# Side-chain swaps in a nanobody against corrinoid adenosyltransferase

The target, a corrinoid adenosyltransferase from Flavobacteriales (possibly one domain of it): MRIYTRTGDDGTTSLFGGQRISKDDLRIEAYGTLDELNVCLGALGSHAVVAESSDLSFLRSVQSDVFSWGSHLATTDPKMIQHLPEVPGGRVAEMEAWMDEKNEALEPLTQFLLPGGHLAIADAHACRVVCRRAERRVISLANSTDVPEGLVAYLNRLSDVFFVWSRVLHKALDVPEIPWESTP

The starting nanobody: QVQLVESGGGSVQAGGSLRLSCAASGVIFGIILMGWFRQAPGKQREFVAAINVPYGSTYYADSVKGRFTITRDNAKNTMYLQMDSLKPEDTAVYYCNALVRRGSYDNENYWGQGTQVTVSS

The two are predicted to dock like this:
């Protein structure tokens, strides 16, 4: 059994039902960026400070969501597009509750922060910025076709989750936050 | 090579029921969507039902909504289509389809050989 098929060597890929489209189509870009986000989530979850925390199950639920929403974008069939599931309203509320709980233990933020200081913190920021790019790609796709209702709001809120998570990691790892300071 | 094998087709009178099965084998990468298409004689192949494998969401063509139910047994890697209240218009060859994720930008589509469903009035 061969891993490779060579069917995509002409720059095309398949959708559900056998249709082929360009790998640079807005649909494939949105789908691919969600997949890239999920890879970044996997990297974040591989750090012991995350994997051994009570937050691992929350991270895995986000990975499951992102995988599922990406797969809903893998069709152009009008019957499927007309009936795309909505993002459950409670998912955004769960993210907000998580952030509110974590923020109770964090010092108020009074300055811009530079990303970095530890690889786990960098990976949280990678999740943040890739999530923001996925949001832009989904918005671009939404201009020409239906996308799951609430997906943009989900991604928008999720990027905030990773910012807060980066601060949680600074505290958990005892790594100082790096304020941006202008020189007078 | 991914292989999809349909079973459960046959002949039934209008108002009857059938249950189709599609067993997947040879899957190296994850299946993201599975579903059923059908082709009546002289007609184009049309979408019937699908299931998003990771999430479990189901989709139905308007002509079958409320009468057909798609389910999946993850342990057996098998998808089912329960077809109730069958009509002569449901007569077709039913094909299983799977979309397999090979990477962020690379998916492959696989078809079964088809199973005949015949609904007599």
């Amino acid at each position: 059994m061969r891993i490779y098929t060579r069917t995509g060597d002409d720059g095309t890929t398949s959708l559900f039902g056998g249709q082929r489209i360009s790998k640079d189509d807005l649909r494939i870009e949105a789908y691919g960026t969600l997949d890239e986000l999920n890879v970044c989530l996997g990297a974040l979850g591989s750090h012991a400070v995350v994997a051994e925390s009570s937050d691992l199950s929350f991270l895995r639920s986000v990975q499951s969501d992102v995988f599922s929403w990406g797969s809903h974008l893998a069709t152009t069939d009008p019957k499927m597009i007309q009936h795309l599931p909505e993002v459950p309203g409670g998912r955004v509320a769960e993210m907000e509750a998580w952030m509110d709980e974590k923020n109770e233990a964090l010092e108020p933020l009074t300055q811009f922060l530079l990303p970095g200081g530890h690889l786990a913190i960098a990976d949280a920021h990678a999740c943040r910025v890739v999530c923001r790019r996925a949001e832009r790609r989904v918005i671009s796709l939404a201009n020409s076709t239906d996308v799951p209702e609430g997906l943009v709001a989900y991604l928008n809120r999720l990027s905030d989750v990773f910012f807060v998570w980066s601060r949680v990691l600074h505290k958990a790892l005892d790594v100082p936050e790096i304020p941006w300071e202008s020189t007078p | 090579q991914v292989q999809l094998v349909e079973s459960g087709g046959g002949s039934v009178q209008a108002g009857g029921s059938l249950r189709l099965s599609c067993a997947a084998s040879g899957v190296i990468f994850g299946i993201i969507l599975m579903g059923w298409f059908r082709q009546a004689p002289g007609k184009q192949r049309e979408f019937v039902a699908a299931i998003n494998v990771p999430y479990g969401s189901t989709y139905y063509a308007d002509s079958v909504k409320g009468r057909f139910t798609i389910t999946r047994d993850n342990a057996k890697n098998t998808m089912y289509l329960q077809m109730d209240s069958l009509k002569p218009e449901d007569t077709a060859v039913y094909y299983c389809n799977a979309l397999v994720r090979r990477g962020s930008y690379d998916n492959e589509n696989y078809w079964g050989q088809g199973t005949q469903v015949t609904v007599s009035s």

The site spans the target's N-terminal loop, a strand-and-loop stretch from T13 to G18, and helices bearing Y31, D35, F67 and H72. Numbering runs sequentially along each chain, not by an antibody scheme. Every structure and binding effect here is computed rather than measured.

Each design modifies the current lead, initially the starting nanobody. Swaps always name binder residues.

## G26L and N52T

I'm planning to introduce G26L and N52T. What happens to binding?

Prediction: Binding decreases. In CDR1, G26 only grazes target M1, while N52 in CDR2 hydrogen-bonds to target S71 and lies against H72. The shorter threonine may not reach, but the variant cannot be placed reliably.

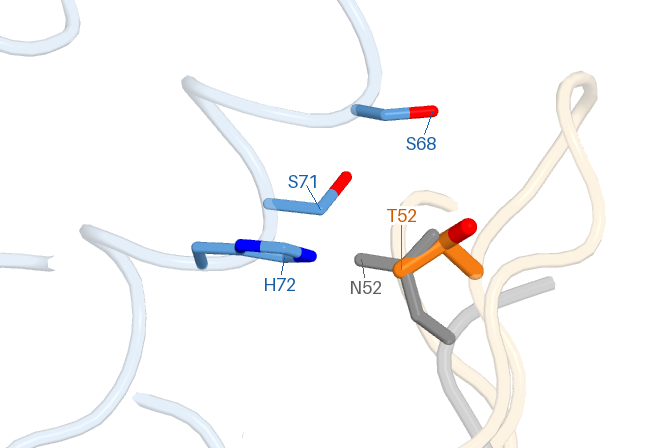
N52T near target S68, S71 and H72, with the old side chain gray, the new one orange and target residues blue. In every panel, a dashed line is a polar contact in that particular model; a bond that most other predictions lack is treated as absent in the text.

## P54K, Y55G and Y59F

Do P54K, Y55G and Y59F give better affinity than the current lead has?

Prediction: No, poorer affinity. These CDR2 residues meet target F67, S68/W69 and H72, respectively. Glycine removes a ring and phenylalanine a hydrogen-bonding hydroxyl; either could matter, though the new contacts are uncertain.

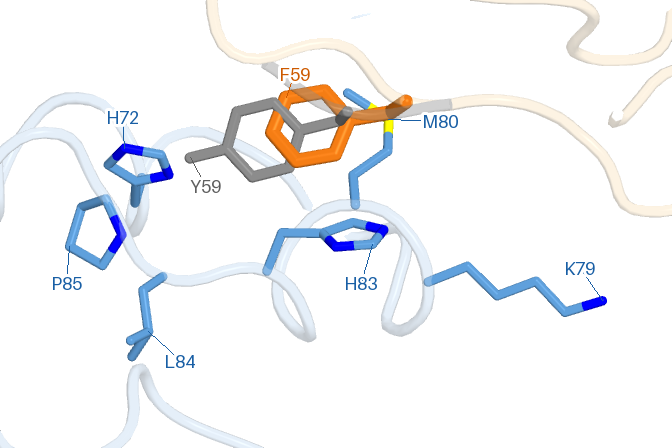
Y59F beside target H72, M80 and H83.

## Y105D and E108K

Do Y105D and E108K weaken the interaction?

Prediction: Yes, they weaken it. In CDR3, Y105 rests on target I28 and G32, and E108 hydrogen-bonds to target T5 and T7. Lysine cannot accept those bonds, a possible cause, but no dependable pose emerges.

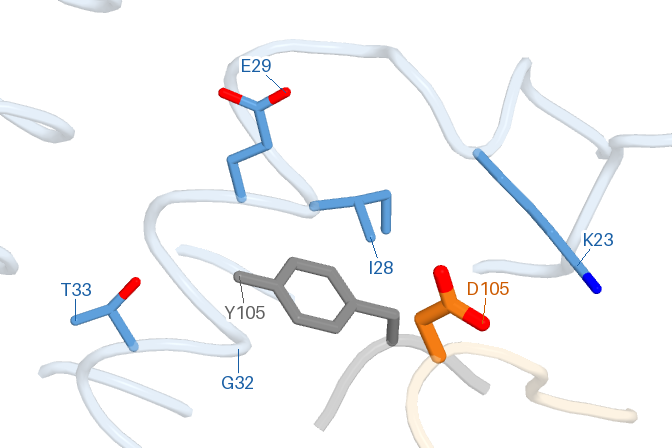
Y105D near target K23, I28 and G32.

## G26I and Y59E

Would G26I and Y59E hurt how this binder sticks?

Prediction: Yes, they should hurt. G26 contributes little contact, whereas Y59 lies against target H72, M80 and H83. Replacing its ring with a charge plausibly suits that patch poorly, although the binding mode is unresolved.

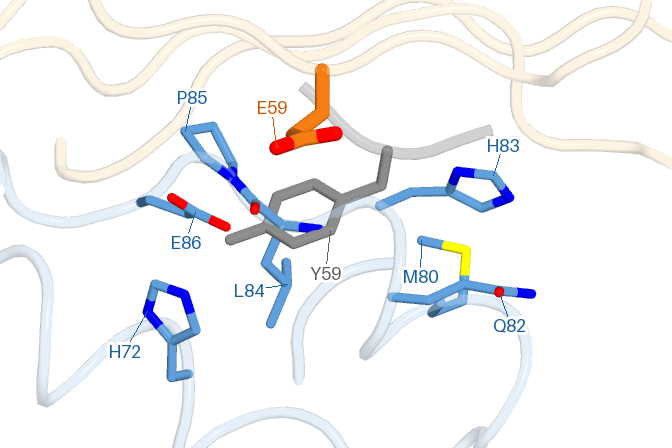
Y59E among target H72, M80 and H83.

## G35K and Y110H

What happens to binding if I introduce G35K and Y110H?

Prediction: Binding decreases. G35 in CDR1 and Y110 in CDR3 merely brush target F16 and T5, respectively. Those contacts explain little, and the model is unsure of the new pose; lysine may simply lack room.

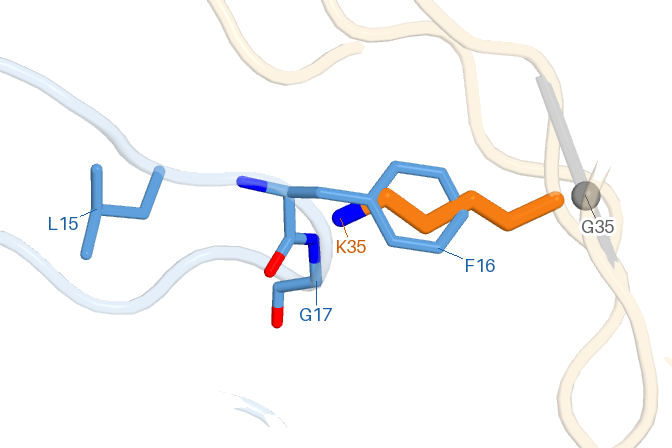
G35K, laid onto the earlier design's pose, near target L15, F16 and G17.

## Y59F and D106L

Do Y59F and D106L improve on the current lead's affinity?

Prediction: No, poorer affinity. Y59 loses the hydroxyl that can bond to target H72, and leucine puts a greasy group in CDR3 near polar target T13 and K23. With the placement uncertain, either could be responsible.

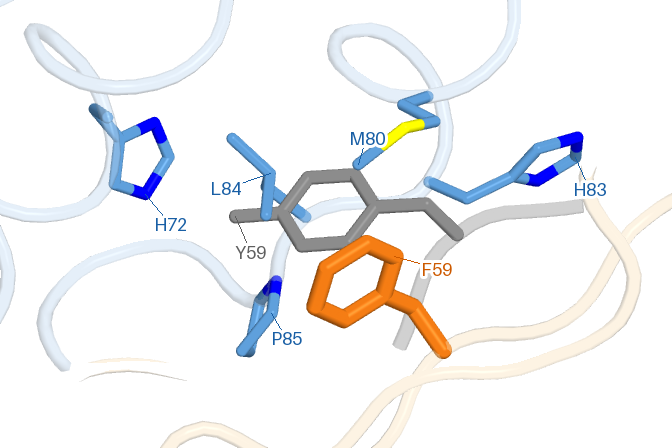
Y59F against target H72, M80 and H83.

## L33P and S104I

Do L33P and S104I loosen the binder's hold?

Prediction: Yes, the interaction weakens. L33 in CDR1 nestles against target F16, A74 and M80, and S104 in CDR3 hydrogen-bonds to target D35. Proline may distort the backbone, and isoleucine has no hydroxyl, but no trustworthy model tests either idea.

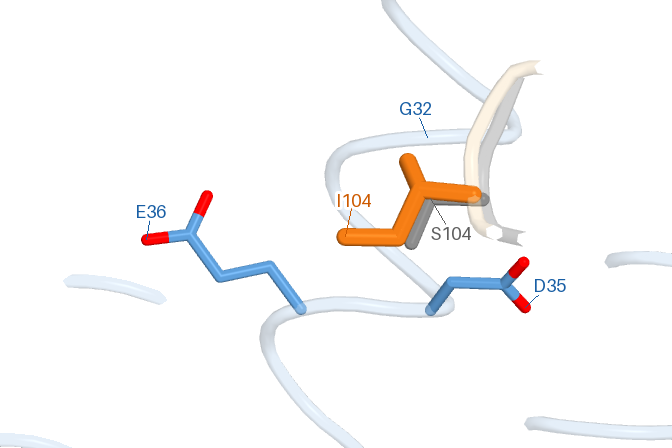
S104I beside target G32, D35 and E36.

## M34L and R101Y

Would M34L and R101Y hurt binding?

Prediction: Yes, they are expected to hurt. M34 in CDR1 hardly meets target F16. R101 in CDR3 forms a salt bridge with target D35 and touches Y31 and F67. Tyrosine trades that charge for a ring, but without a settled pose neither swap can be singled out.

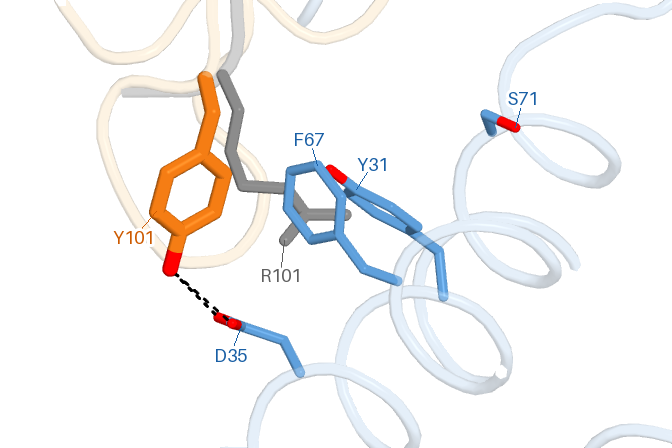
R101Y among target Y31, D35 and F67.

## I28K and A50S

I'm planning I28K and A50S. What happens to binding?

Prediction: Binding decreases. Binder I28 in CDR1 touches target M1 and I3, and A50 in CDR2 touches target F16 and M80. Both swaps bring polarity to hydrophobic neighbours, a likely cost, though the new arrangement is unclear.

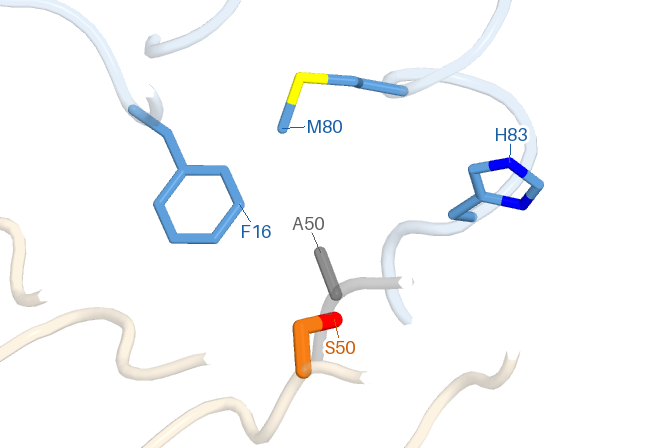
A50S near target F16, M80 and H83.

## S57V and N109K

Do S57V and N109K give better affinity?

Prediction: No, poorer affinity. S57 in CDR2 skims target H72 and P85, while N109 in CDR3 hydrogen-bonds to the backbone of target L15. Lysine may be too long for that bond; the variant finds no convincing position.

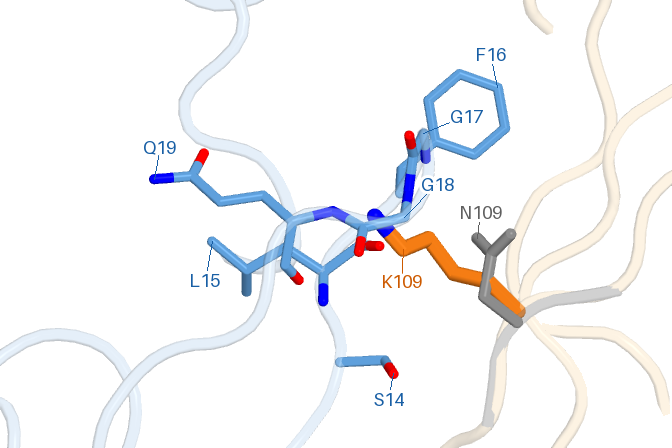
N109K, laid onto the earlier design's pose, near target L15 and G18.

## L99T, R102S and N109E

Do L99T, R102S and N109E weaken the interaction?

Prediction: Yes, they weaken it. In CDR3, L99 covers target S14 to F16, while R102 and N109 bond to the backbone of target I3 and L15. The swaps could cost both packing and hydrogen bonds, but the resulting complex is uncertain.

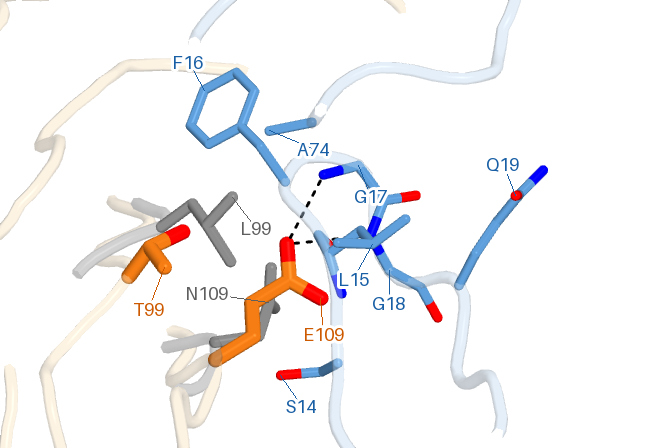
N109E and L99T along target S14 to Q19.

## L33Y, Y55W and S57T

Would L33Y, Y55W and S57T hurt how this binder sticks?

Prediction: No, they should help. Y33 keeps leucine's contacts with target F16, A74 and M80, adds S71 and T75, and hydrogen-bonds to the S71 backbone. W55 extends from target S68 and W69 to H72 and P88, and T57 settles against H72.

Larger side chains seem to fill this surface better, although binder S104 loses a backbone bond to target D35. All three swaps carry forward into the current lead and share the credit.

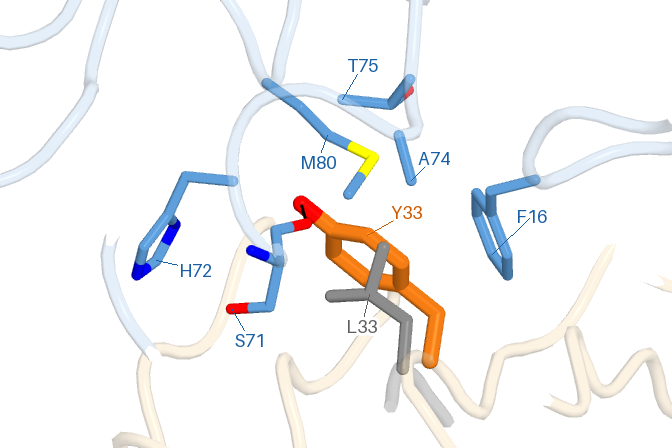
L33Y among target F16, S71, A74, T75 and M80.

## R101Y and Y105S

What happens to binding if I now introduce R101Y and Y105S?

Prediction: Binding increases greatly. Y101 replaces the salt bridge to target D35 with a hydrogen bond and still lies against F67. S105 gives up packing on target I28 and G32 but keeps the backbone bond to T13. Elsewhere, binder S104 gains contact with target Y31, while Y33 and Y59 lose hydrogen bonds.

These contacts do not readily explain so large a gain; perhaps the smaller serine lets CDR3 seat better. R101Y fared worse alongside M34L, so context appears to matter. Both swaps join the current lead.

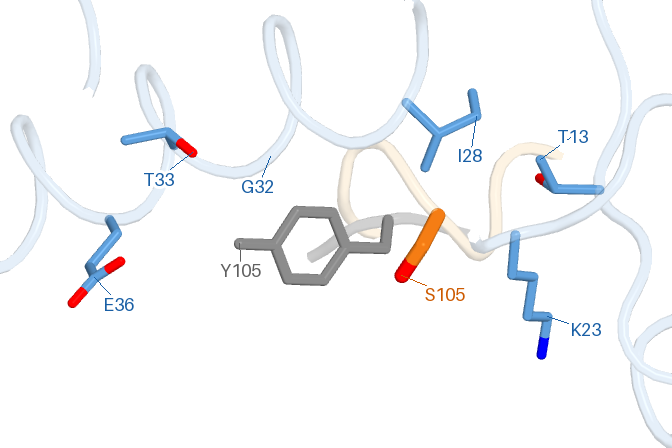
Y105S near target T13, I28 and G32.

## M34I and Y101R

Do M34I and Y101R give better affinity than the current lead has?

Prediction: No, far poorer affinity. Position 34 stays marginal to target F16. The restored arginine only brushes target Y31 and F67, losing tyrosine's bond to D35, and binder I28 and F29 come away from the target's N-terminus. Losing the ring may unsettle the fit, and the current lead stands.

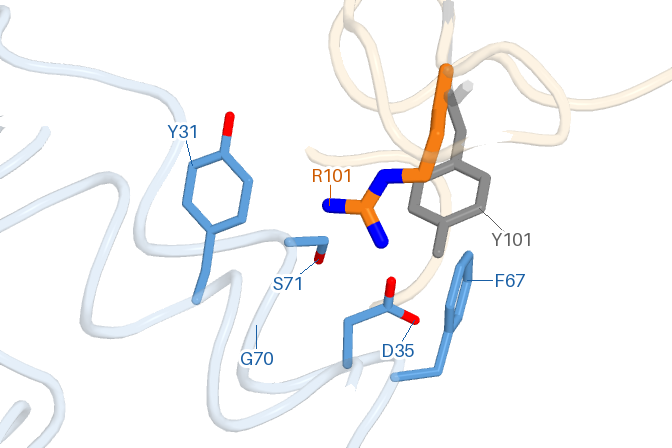
Y101R near target Y31, D35 and F67.

## M34I and P54G

Do M34I and P54G weaken the interaction?

Prediction: No, the interaction tightens. I34, like methionine, scarcely reaches target F16. G54 gives up proline's packing on target F67 and S68, but its backbone hydrogen-bonds to H72. Binder Y33 and N52 gain bonds to the backbone of target H72 and S71, respectively, while binder D62 loses its salt bridge to target K79.

Glycine's flexibility and free backbone NH may let CDR2 sit closer, though its effect is not isolated. Both swaps enter the current lead.

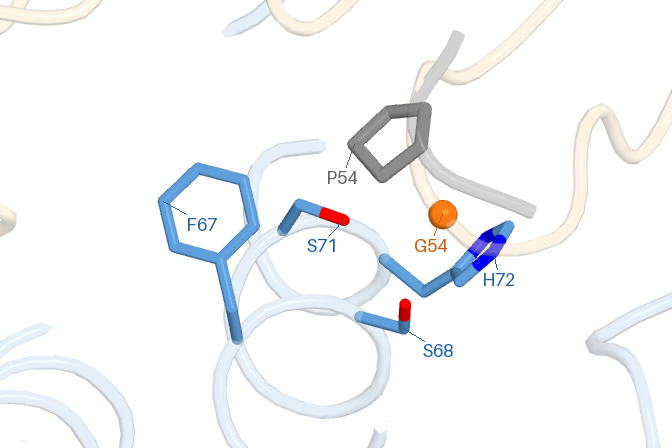
P54G beside target F67, S68, S71 and H72.

## T57A, N97S and G103F

Would T57A, N97S and G103F hurt binding?

Prediction: Yes, they should hurt badly. T57 rests on target H72 and P85. In CDR3, N97 bonds to the backbone of target G17, and G103 sits at the edge of target D35. Trimming the first two and enlarging the third could leave gaps and crowding, but no reliable pose confirms this.

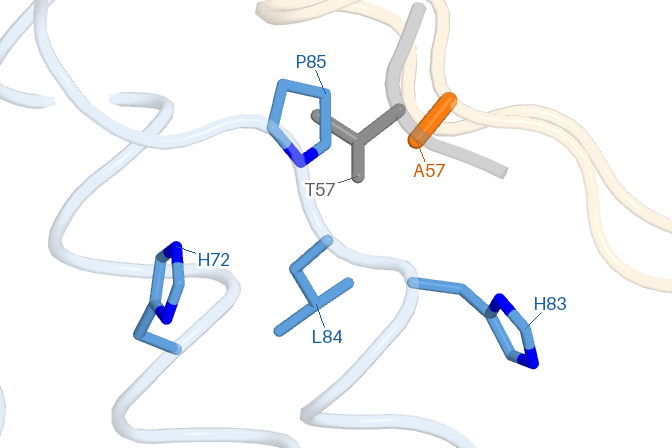
T57A near target H72 and P85.

## Y33L, G54I and Y101R

I'm planning Y33L, G54I and Y101R. What happens to binding?

Prediction: Binding decreases sharply. Of tyrosine's broad contacts, L33 keeps only target F16. I54 touches target F67 but loses the backbone bond to H72. R101 leaves target F67, bonding to Y31 and regaining the D35 salt bridge, which apparently cannot offset the losses.

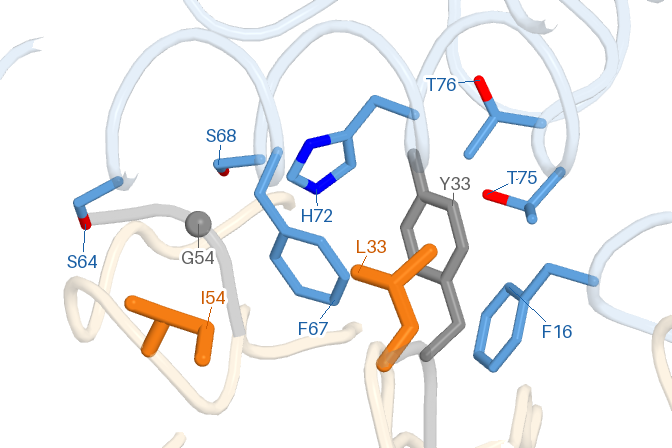
Y33L and G54I near target F16, F67, H72 and T75.

## What this target wants

The best design carries L33Y, M34I, P54G, Y55W, S57T, R101Y and Y105S. Its modelled interface is confident, and it is predicted to bind far better than the start.

Its sequence: QVQLVESGGGSVQAGGSLRLSCAASGVIFGIIYIGWFRQAPGKQREFVAAINVGWGTTYYADSVKGRFTITRDNAKNTMYLQMDSLKPEDTAVYYCNALVYRGSSDNENYWGQGTQVTVSS

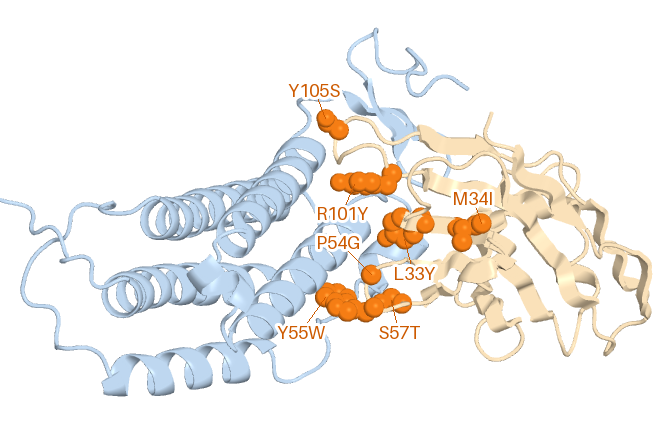
The final complex, with the target pale blue, the binder pale orange and side chains that differ from the start as orange spheres.

The predictions favor aromatic coverage around target H72: tyrosine at binder positions 33 and 59 and tryptophan at 55, supported by N52, a flexible G54 and T57. Around target F16 and G17, they favor keeping binder L99 and A50, with framework F37, F47 and W111 supplying hydrophobic contact.

In CDR3, they favor tyrosine at 101 against target F67, paired with a small serine at 105, over arginine's potential salt bridge. Binder N97, R102 and N107 to N109 supply hydrogen bonds along the target's N-terminal stretch and are best kept polar and similar in reach.

They disfavor shrinking binder 33 or 55, bulk at 54, charge or polarity against hydrophobic patches, and removing hydrogen-bonding groups such as Y59's hydroxyl. Because every design combines swaps, each single-position preference remains an inference.